The target is a B30.2/SPRY domain-containing protein from the zebra mussel, Dreissena polymorpha, and the sequence here may be just one of its domains. The binder is a 67-residue miniprotein.

Target sequence: MGTSASVIEDFSERPAWTKVVQFNANFYNDKILDTTRGFRQINNNSVELTLSTKGTVECVRWSRGFNTGKHVIEFIFPVRLRGRHARVGLGPDSVIQGASNDRKWQGTKGTYTIDLTTGKAYQDQTVVGRLPGTSVMPDWFFMFVDMDNGTVQFGSDHLYFGTAFTNVNVTNESLYPIATASVTGAIIGIIYRGQGKEVNGPLRKKRSIIPEKLHDVVVKS

Starting binder: MSEEYRVKYRFKSPKQKRGAKHIEKIMKDAKDFKKIKNKDGSVTLKAILEDEDDVFLVLFIIDAYSD

This is the structural model for those sequences.
Amino acid sequence: MGTSASVIEDFSERPAWTKVVQFNANFYNDKILDTTRGFRQINNNSVELTLSTKGTVECVRWSRGFNTGKHVIEFIFPVRLRGRHARVGLGPDSVIQGASNDRKWQGTKGTYTIDLTTGKAYQDQTVVGRLPGTSVMPDWFFMFVDMDNGTVQFGSDHLYFGTAFTNVNVTNESLYPIATASVTGAIIGIIYRGQGKEVNGPLRKKRSIIPEKLHDVVVKS
Amino acid sequence: MSEEYRVKYRFKSPKQKRGAKHIEKIMKDAKDFKKIKNKDGSVTLKAILEDEDDVFLVLFIIDAYSD
């Protein structure tokens, strides 16, 4: 469907379901992120790009794929370490294949990703849109995945960046949160924040800025 | 205007030192940035951050590269 300047969707407010998200208290972060060979696992939910081969893309894939439901994924992907042409989004499990110590990026087929510098939305290799709210994504942000309606949207605690995709194919295979990088030193965290349909009341809590175990590292003046 | 957060991070292990290299890239232009090599072989990074988001990012990296 073609879009002209006279046809602009109103994305001033994020979808209602993203405001009432059940943060699963029994959620385990013991799942290991799957990565191509250039990434080193730092802990259960984060990786560092330590080896980058010229002309290649390195990828991290979260352990859970989705085929139904509404999900909130948090990406922590520091801008100052990110480099150029970094992307995040969804992809099939086949985006990474190979031996356990030599897994490789298989390309963009079946993927739905945004470029974190330009806000361009890519289906496979083709630009199909652009986030209306921002072009440079901040150090961390949420991806709102609706596999029931085939949409992917982005935002933060305070800002809504808009809809990246409205025609995600939800009928073929499970789609996994993915991120890509090409510059060594990039650090990527992927954290599952909850499901929109499982709210049993208002359980919305903002993440603590200073984790309790690290309170001695930072003193607020 | 904005709040100030004093960061003091002492580390010694090789894993922590790798994380600290990334933290330095984030903090290098921060107010009062200092890198101190202690007598026991540990290193201390200090800085004053004025943005809660930078504080969170530093703490995320510290936690990720903890032993």
């Amino acid at each position: 469907m073609g879009t002209s300047a006279s046809v602009i969707e109103d994305f001033s407010e994020r979808p209602a379901w993203t405001k009432v998200v059940q943060f699963n208290a029994n959620f385990y972060n013991d799942k290991i992120l799957d990565t191509t060979r250039g990434f080193r696992q730092i802990n259960n939910n984060s990786v560092e790009l330590t080896l980058s081969t010229k002309g290649t893309v390195e990828c991290v894939r979260w352990s859970r794929g989705f085929n139904t439901g509404k999900h909130v994924i948090e990406f922590i992907f520091p801008v100052r370490l990110r480099g150029r042409h970094a992307r995040v989004g969804l992809g099939p499990d086949s985006v990474i294949q190979g031996a356990s110590n030599d897994r490789k990026w298989q390309g963009t087929k079946g993927t739905y990703t945004i470029d974190l510098t330009t806000g361009k939305a890519y289906q496979d290799q083709t630009v199909v849109g652009r986030l209306p709210g921002t072009s440079v994504m901040p150090d961390w942000f949420f991806m709102f995945v609706d596999m029931d309606n085939g949409t992917v949207q982005f935002g933060s605690d305070h800002l809504y960046f808009g809809t990246a995709f409205t025609n995600v194919n939800v009928t073929n295979e499970s789609l996994y949160p993915i991120a890509t990088a090409s510059v060594t030193g990039a650090i990527i965290g992927i954290i599952y924040r909850g499901q929109g349909k499982e709210v049993n009341g208002p359980l919305r809590k903002k993440r603590s800025i200073i984790p309790e175990k690290l309170h001695d590292v930072v003193v607020k003046s | 205007m904005s709040e100030e957060y004093r960061v003091k991070y002492r580390f010694k292990s090789p894993k922590q030192k790798r994380g600290a290299k990334h933290i330095e890239k984030i903090m290098k232009d921060a107010k009062d940035f200092k890198k101190i090599k202690n007598k026991d072989g540990s290193v201390t990074l200090k800085a004053i951050l004025e943005d809660e988001d930078d504080v969170f990012l530093v703490l995320f990296i510290i936690d990720a590269y903890s032993d």

The site includes a largely hydrophobic surface around the target's Ile42, Ile76, Pro78, Trp140 and Ile187, with charged residues such as Glu48 and Asp139 nearby. The binder's two helices lie against it, while its first strand pairs with the target's C-terminal tail, from Val217 to Ser221.

All structures and effects on binding described here come from computer prediction, not laboratory measurement. Each mutant is made from the incumbent, the best design so far, and compared with it.

## Mutant 1: D29E

Can the D29E mutant out-bind the incumbent?

Result: No, it is predicted to fall short. The binder's Asp29 sits in a loop with no lasting target contact. Glutamate keeps the charge and adds one methylene group, yet the complex can no longer be placed with confidence. The contacts do not explain why.

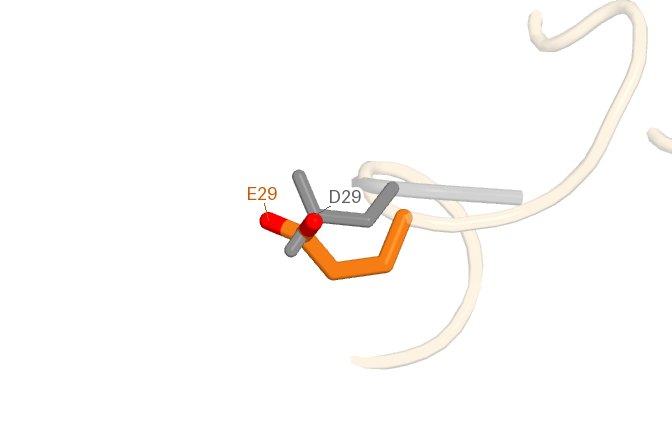
D29E, with no target residue near enough to draw; close-ups show the old side chain in gray, the new one in orange and target residues in blue. Only one of the repeated predictions is pictured each time, with dashes for its possible hydrogen bonds; the discussion ignores those that don't recur across predictions.

## Mutant 2: Y65Q

What happens to binding when the binder carries Y65Q?

Result: Predicted binding deteriorates. Tyr65, in the binder's second helix, rests on the target's Ile42 and Ile187 and hydrogen-bonds to Glu48. With glutamine, no reliable pose emerges. An amide can form hydrogen bonds, but it probably cannot replace a broad ring lying across isoleucines.

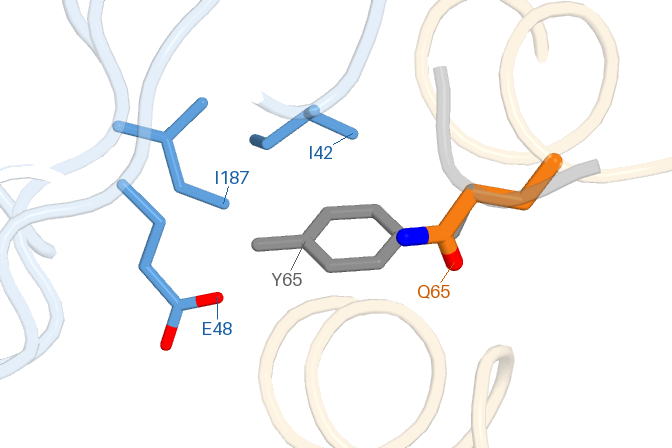
Y65Q laid onto the earlier design's pose, with target Ile42, Glu48 and Ile187.

## Mutant 3: E3R

Does E3R damage binding to the target?

Result: It does; modelled binding suffers. Glu3, near the binder's N-terminus, lies against the target's Lys220 and forms a salt bridge with it. Arginine reverses the charge, plausibly turning attraction into repulsion, and the binder's placement becomes uncertain.

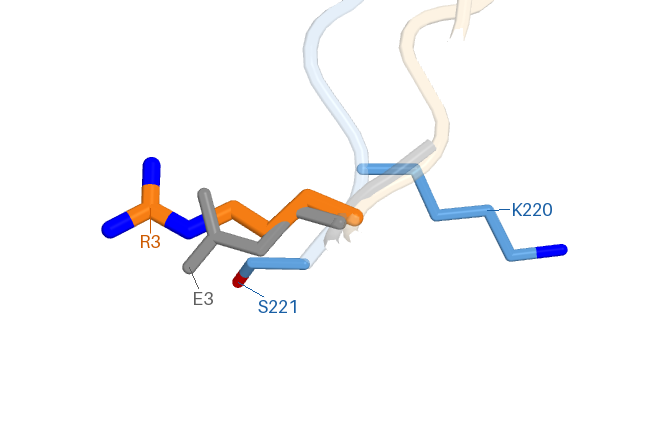
E3R beside target Lys220 and Ser221.

## Mutant 4: A64N

May I ask whether A64N is bad news for binding?

Result: Yes, the prediction is very bad news. Ala64, in the binder's second helix, only grazes the target's Ile42, Asn43 and Ser46, and the asparagine mutant finds no dependable pose. Asparagine is larger, more polar and less suited to a helix, any of which could matter here.

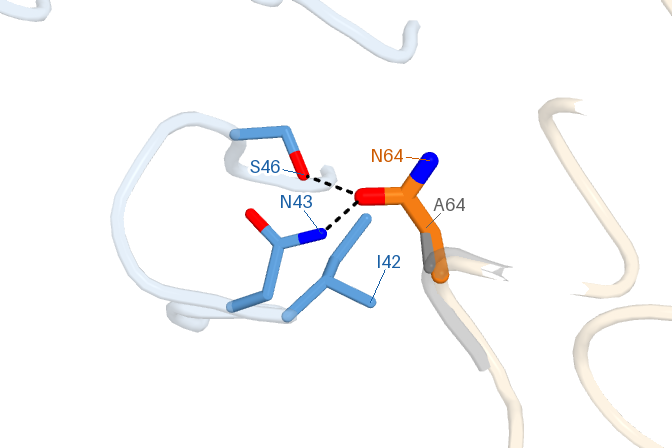
A64N beside target Ile42, Asn43 and Ser46.

## Mutant 5: Y65R

Suppose someone swaps in Y65R. Is that an upgrade?

Result: No, it is a large predicted downgrade. Arginine could in principle pair with the target's Glu48, the tyrosine's hydrogen-bond partner, but no trustworthy pose appears. As with glutamine, losing the aromatic cover over the target's Ile42 and Ile187 is the likely cost.

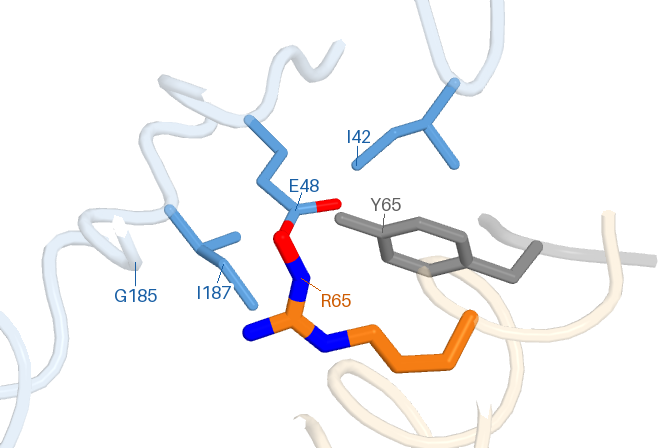
Y65R with target Ile42, Glu48, Gly185 and Ile187.

## Mutant 6: Y9H

Is the Y9H mutant predicted to be the better binder?

Result: Yes, it is predicted to be far better and becomes the incumbent. In the binder's first strand, Tyr9 only brushes the target's Val217, whereas histidine packs against it. The smaller ring may fit more comfortably beside the paired strands.

Other contacts move too. The binder's Asp53 gains a salt bridge to the target's Lys206 but also approaches the like-charged Asp157. The binder's Asp63 trades its salt bridge with the target's Lys213 for packing on Pro211. The gain may therefore extend beyond the histidine's own contact.

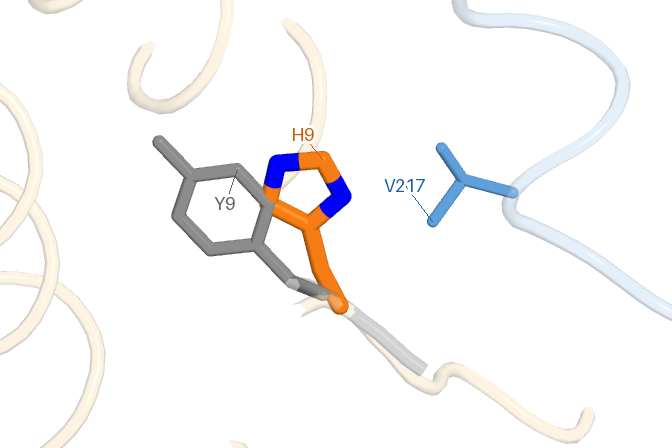
Y9H beside target Val217.

## Mutant 7: R6M

Can the R6M mutant out-bind the incumbent?

Result: No, its computed binding falls short. Arg6, in the binder's first strand, makes a backbone hydrogen bond with the target's Val219. Methionine instead bonds to the backbone of Val218 and packs on its side chain. The binder's Glu4 and Lys8 also shift partners by one residue, and His9 loses the target's Val217. The strand pairing has slipped out of its original register, apparently into a poorer one.

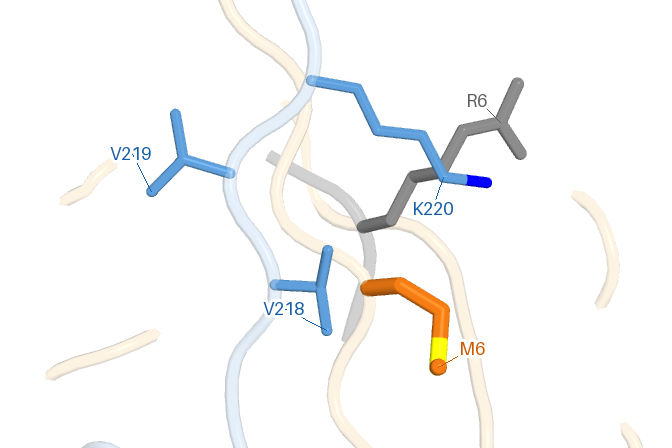
R6M with target Val218, Val219 and Lys220.

## Mutant 8: L57Q

What happens to binding when the binder carries L57Q?

Result: Predicted binding deteriorates sharply. Leu57, in the binder's second helix, packs against the target's Pro78 and Asp139. Glutamine keeps those contacts and adds a hydrogen bond to Asp139, but the binder's Asp53 loses its salt bridge to the target's Lys206 and now lies near the like-charged Asp139. The new bond probably cannot repay the cost of putting a polar group where leucine was.

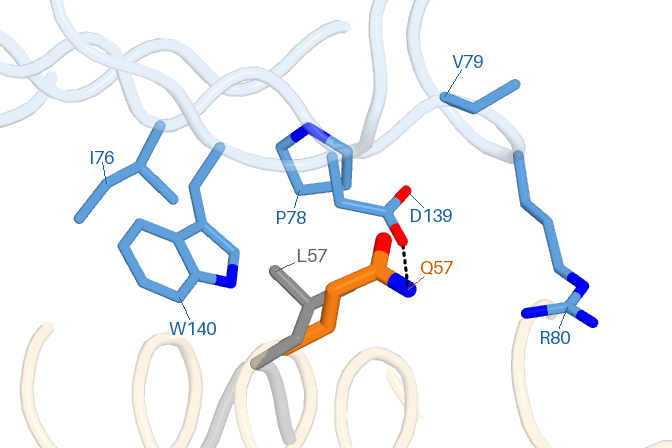
L57Q among target Ile76, Pro78, Val79, Arg80, Asp139 and Trp140.

## Mutant 9: F56Y

Does F56Y damage binding to the target?

Result: It doesn't; predicted binding improves, and this mutant becomes the incumbent. Phe56, in the binder's second helix, lies against the target's Lys206, Arg207 and Ile210. Tyrosine instead packs on Glu74, Ile76, Trp140 and Ile209, and hydrogen-bonds to Glu74 and Arg193. Its hydroxyl appears to anchor the ring in a spot that offers both hydrophobic surface and polar partners.

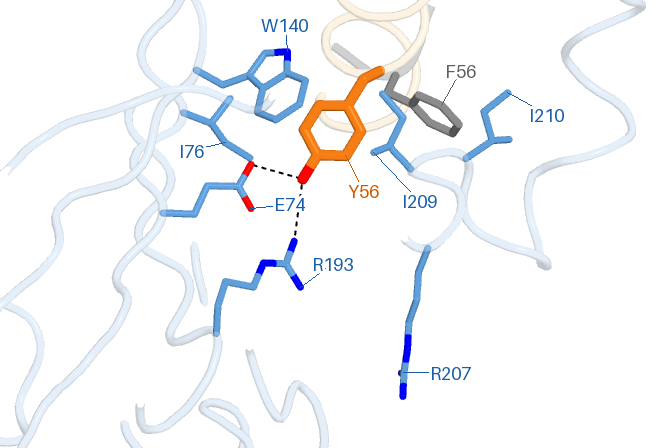
F56Y among target Glu74, Ile76, Trp140, Arg193, Arg207, Ile209 and Ile210.

## Mutant 10: P14E

May I ask whether P14E is bad news for binding?

Result: No, the prediction is neither good nor bad. Neither proline nor glutamate at this position in the binder's first helix keeps contact with the target, which fits the lack of effect. Pro14 stays.

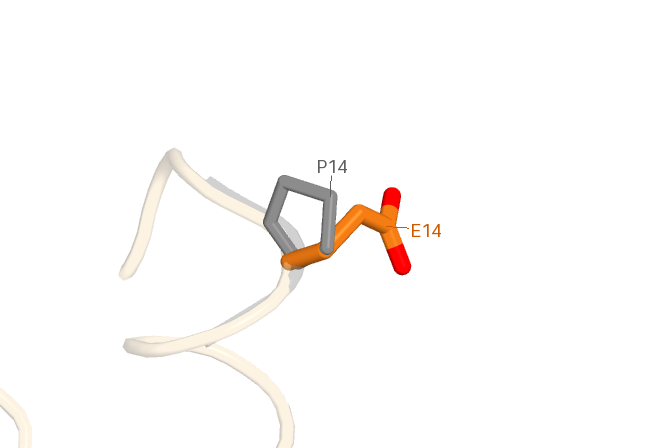
P14E, with no target residue near enough to draw.

## Mutant 11: Y65N

Suppose someone swaps in Y65N. Is that an upgrade?

Result: No, it is a predicted downgrade. The short asparagine only skims the target's Arg40 and Ile42, giving up tyrosine's packing on Ile42 and Ile187 and its hydrogen bond to Glu48. This again suggests that the position needs a broad ring.

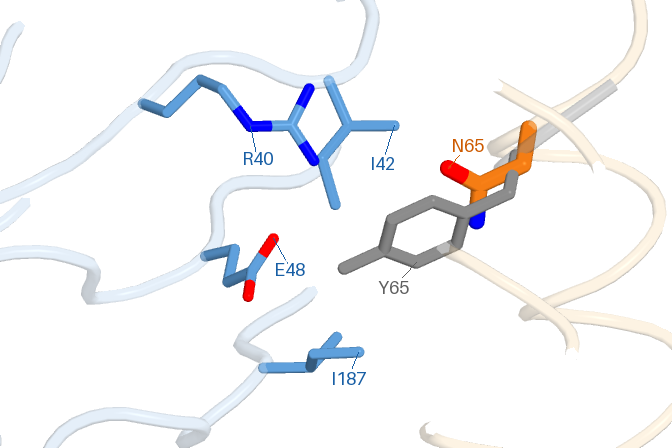
Y65N with target Arg40, Ile42, Glu48 and Ile187.

## Mutant 12: L59M

Is the L59M mutant predicted to be the better binder?

Result: No, it is predicted to be comparable. Leu59, in the binder's second helix, packs on the target's Ile210, Leu214, Val217 and Val218. Methionine exchanges Ile210 for Pro211 and keeps the rest, as suits a similarly hydrophobic side chain. Leu59 stays.

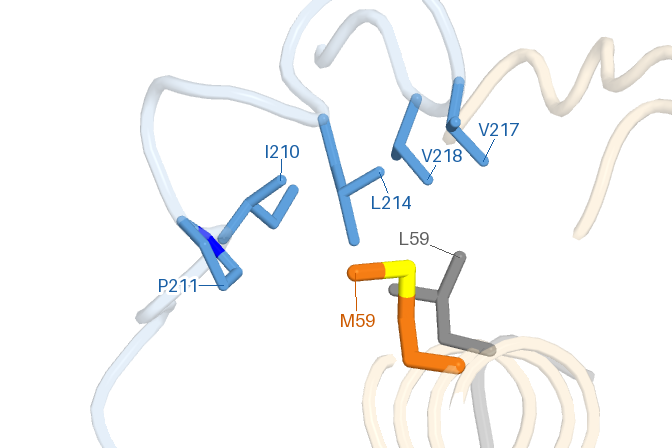
L59M with target Ile210, Pro211, Leu214, Val217 and Val218.

## Mutant 13: L59E

Can the L59E mutant out-bind the incumbent?

Result: No, it ties in the prediction. Of leucine's target partners, glutamate keeps only Leu214. The pose shifts, and the binder's first strand loses contacts with the target's tail, while the binder's His22 and Ile26 gain packing on the target's Gly185, and Pro78 and Leu81, respectively. Those gains may offset the losses. Position 59 is more tolerant than its hydrophobic surroundings suggest, though the incumbent keeps leucine.

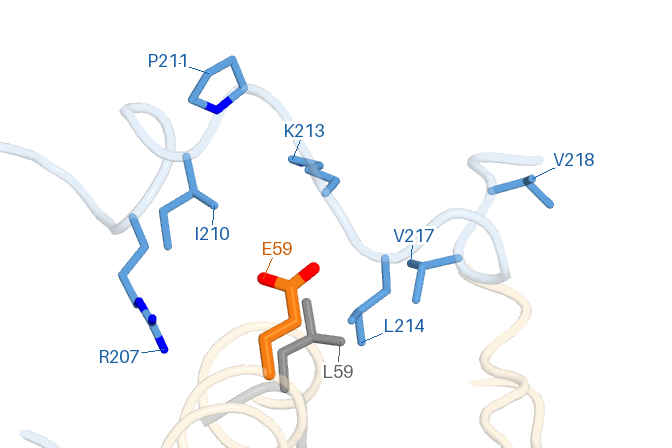
L59E with target Arg207, Ile210, Pro211, Lys213, Leu214, Val217 and Val218.

## Mutant 14: E3F, Y56W, F60L and D63Y

What happens to binding when the binder carries E3F, Y56W, F60L and D63Y together?

Result: Predicted binding deteriorates badly, and no credible pose remains. The mutations remove the salt bridges from the binder's Glu3 and Asp63 to the target's Lys220 and Lys213, the latter present again in this incumbent. They also remove the hydroxyl of Tyr56 and the ring of Phe60, which rests on the target's Ser46, Ile76 and Gly189. No single mutation can be blamed.

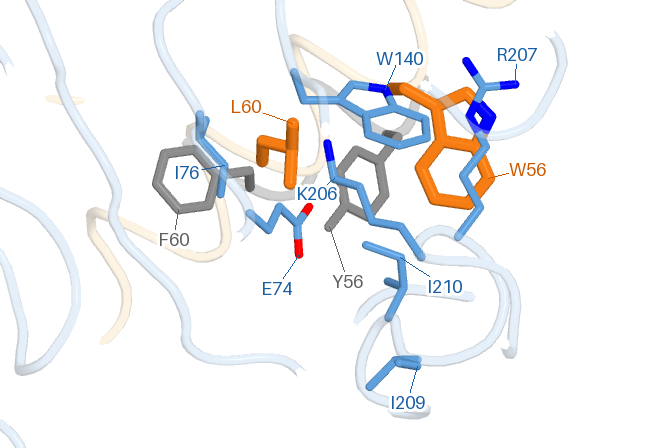
Y56W and F60L with target Glu74, Ile76, Trp140, Lys206, Arg207, Ile209 and Ile210.

## Mutant 15: A64G

Does A64G damage binding to the target?

Result: It does; computed binding suffers. Glycine makes the same faint contact as alanine with the target's Ile42, Asn43 and Ser46, so those contacts do not explain the loss. Glycine's flexibility may loosen the end of the binder's helix.

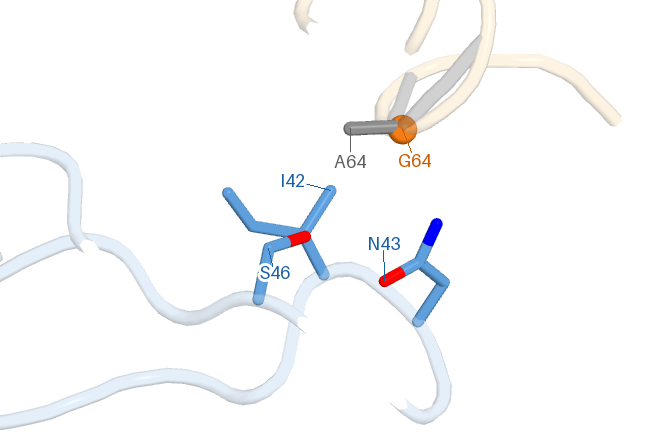
A64G beside target Ile42, Asn43 and Ser46.

## Mutant 16: D63K

May I ask whether D63K is bad news for binding?

Result: No, predicted binding is about unchanged. Asp63, in the binder's second helix, forms a salt bridge with the target's Lys213, while lysine makes only glancing contact with Asn43 and Leu214. The bridge seems dispensable, although new packing of the binder's Ile26 on the target's Pro78 and Leu81 may compensate. Asp63 stays.

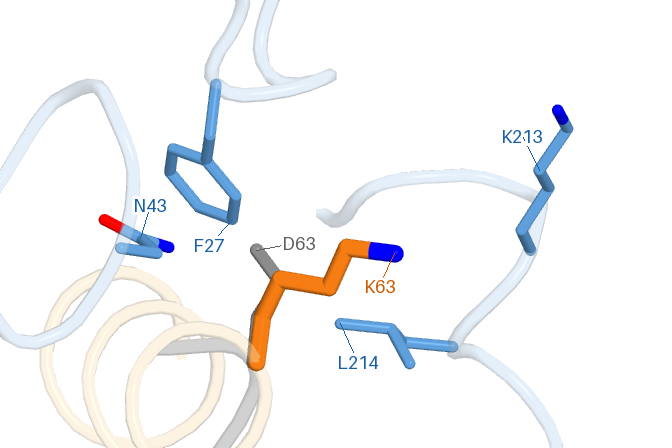
D63K with target Phe27, Asn43, Lys213 and Leu214.

## Mutant 17: A64W

Suppose someone swaps in A64W. Is that an upgrade?

Result: No, it is a predicted downgrade. Tryptophan reaches much further than alanine, packing on the target's Ile42, Ser46, Ile76, Ile187, Ile188 and Gly189. However, the binder's Phe60 loses its hold on the target's Ser46 and Gly189, so the new ring seems to displace a useful neighbor. Alanine may beat asparagine, glycine and tryptophan because it is both compact and helix-friendly.

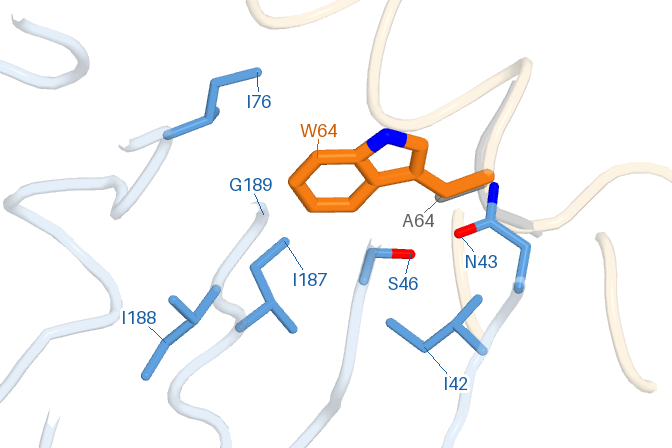
A64W among target Ile42, Asn43, Ser46, Ile76, Ile187, Ile188 and Gly189.

## Mutant 18: M27F, D29E, I36K and Y65W

Is the mutant combining M27F, D29E, I36K and Y65W predicted to be the better binder?

Result: Yes, it is predicted to be better, and all four mutations are carried forward. The binder's positions 27, in the first helix, and 36, in the second strand, make no lasting target contact before or after. Asp29 has by now formed a salt bridge with the target's Arg80, which Glu29 hardly reaches. Trp65 keeps the packing on the target's Ile42 and Ile187 but lacks the hydrogen bond to Glu48, suggesting that the ring matters more than the bond.

The binder's Ile26 also gains packing on the target's Pro78 and Leu81, and the binder's Ile61 on Ile187. No one mutation can claim the credit, and D29E alone was unfavorable in the starting design.

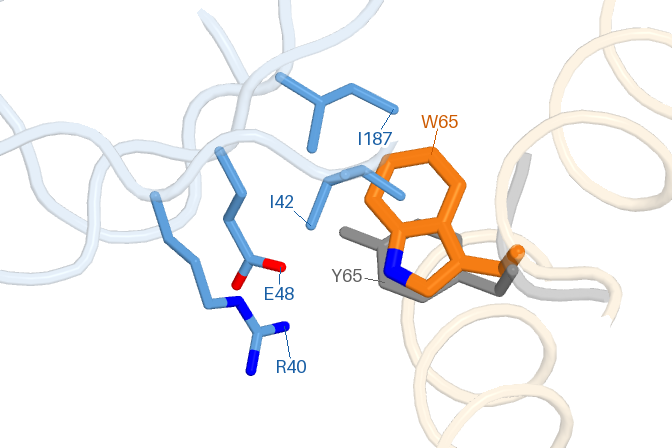
Y65W with target Arg40, Ile42, Glu48 and Ile187.

## What this target wants

The best design overall carries Y9H, M27F, D29E, I36K, F56Y and Y65W. It has a confidently modelled interface and is predicted to bind far better than the start.

Final binder: MSEEYRVKHRFKSPKQKRGAKHIEKIFKEAKDFKKKKNKDGSVTLKAILEDEDDVYLVLFIIDAWSD

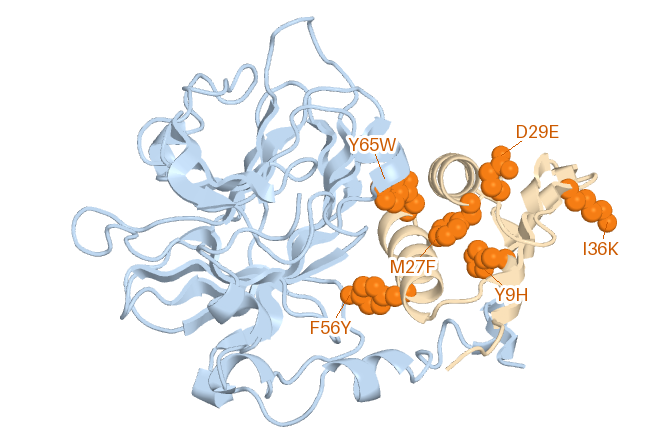
The whole final complex, with the target in pale blue, the binder in pale orange and side chains that differ from the start as orange spheres.

Along the target's tail, the predictions favor a binder strand held in register, with Glu3 facing the target's Lys220, Arg6 pairing with Val219 and His9 against Val217.

In the binder's second helix, they favor tyrosine at 56 to reach the target's Glu74 and Arg193, hydrophobic leucine at 57 against Pro78, compact alanine at 64, and a large aromatic at 65 over Ile42 and Ile187. The binder's Phe60 and the first helix's Arg18, His22 and Ile26 also carry the modelled interface, though none was changed alone. Positions 14, 59 and 63 tolerate the substitutions tried.

The predictions argue against reversing the charge at binder position 3, shifting the strand register, placing glutamine at 57 or a polar, non-aromatic side chain at 65, and either enlarging or shrinking Ala64. An added hydrogen bond or broader packing is not enough when it disturbs what already fits.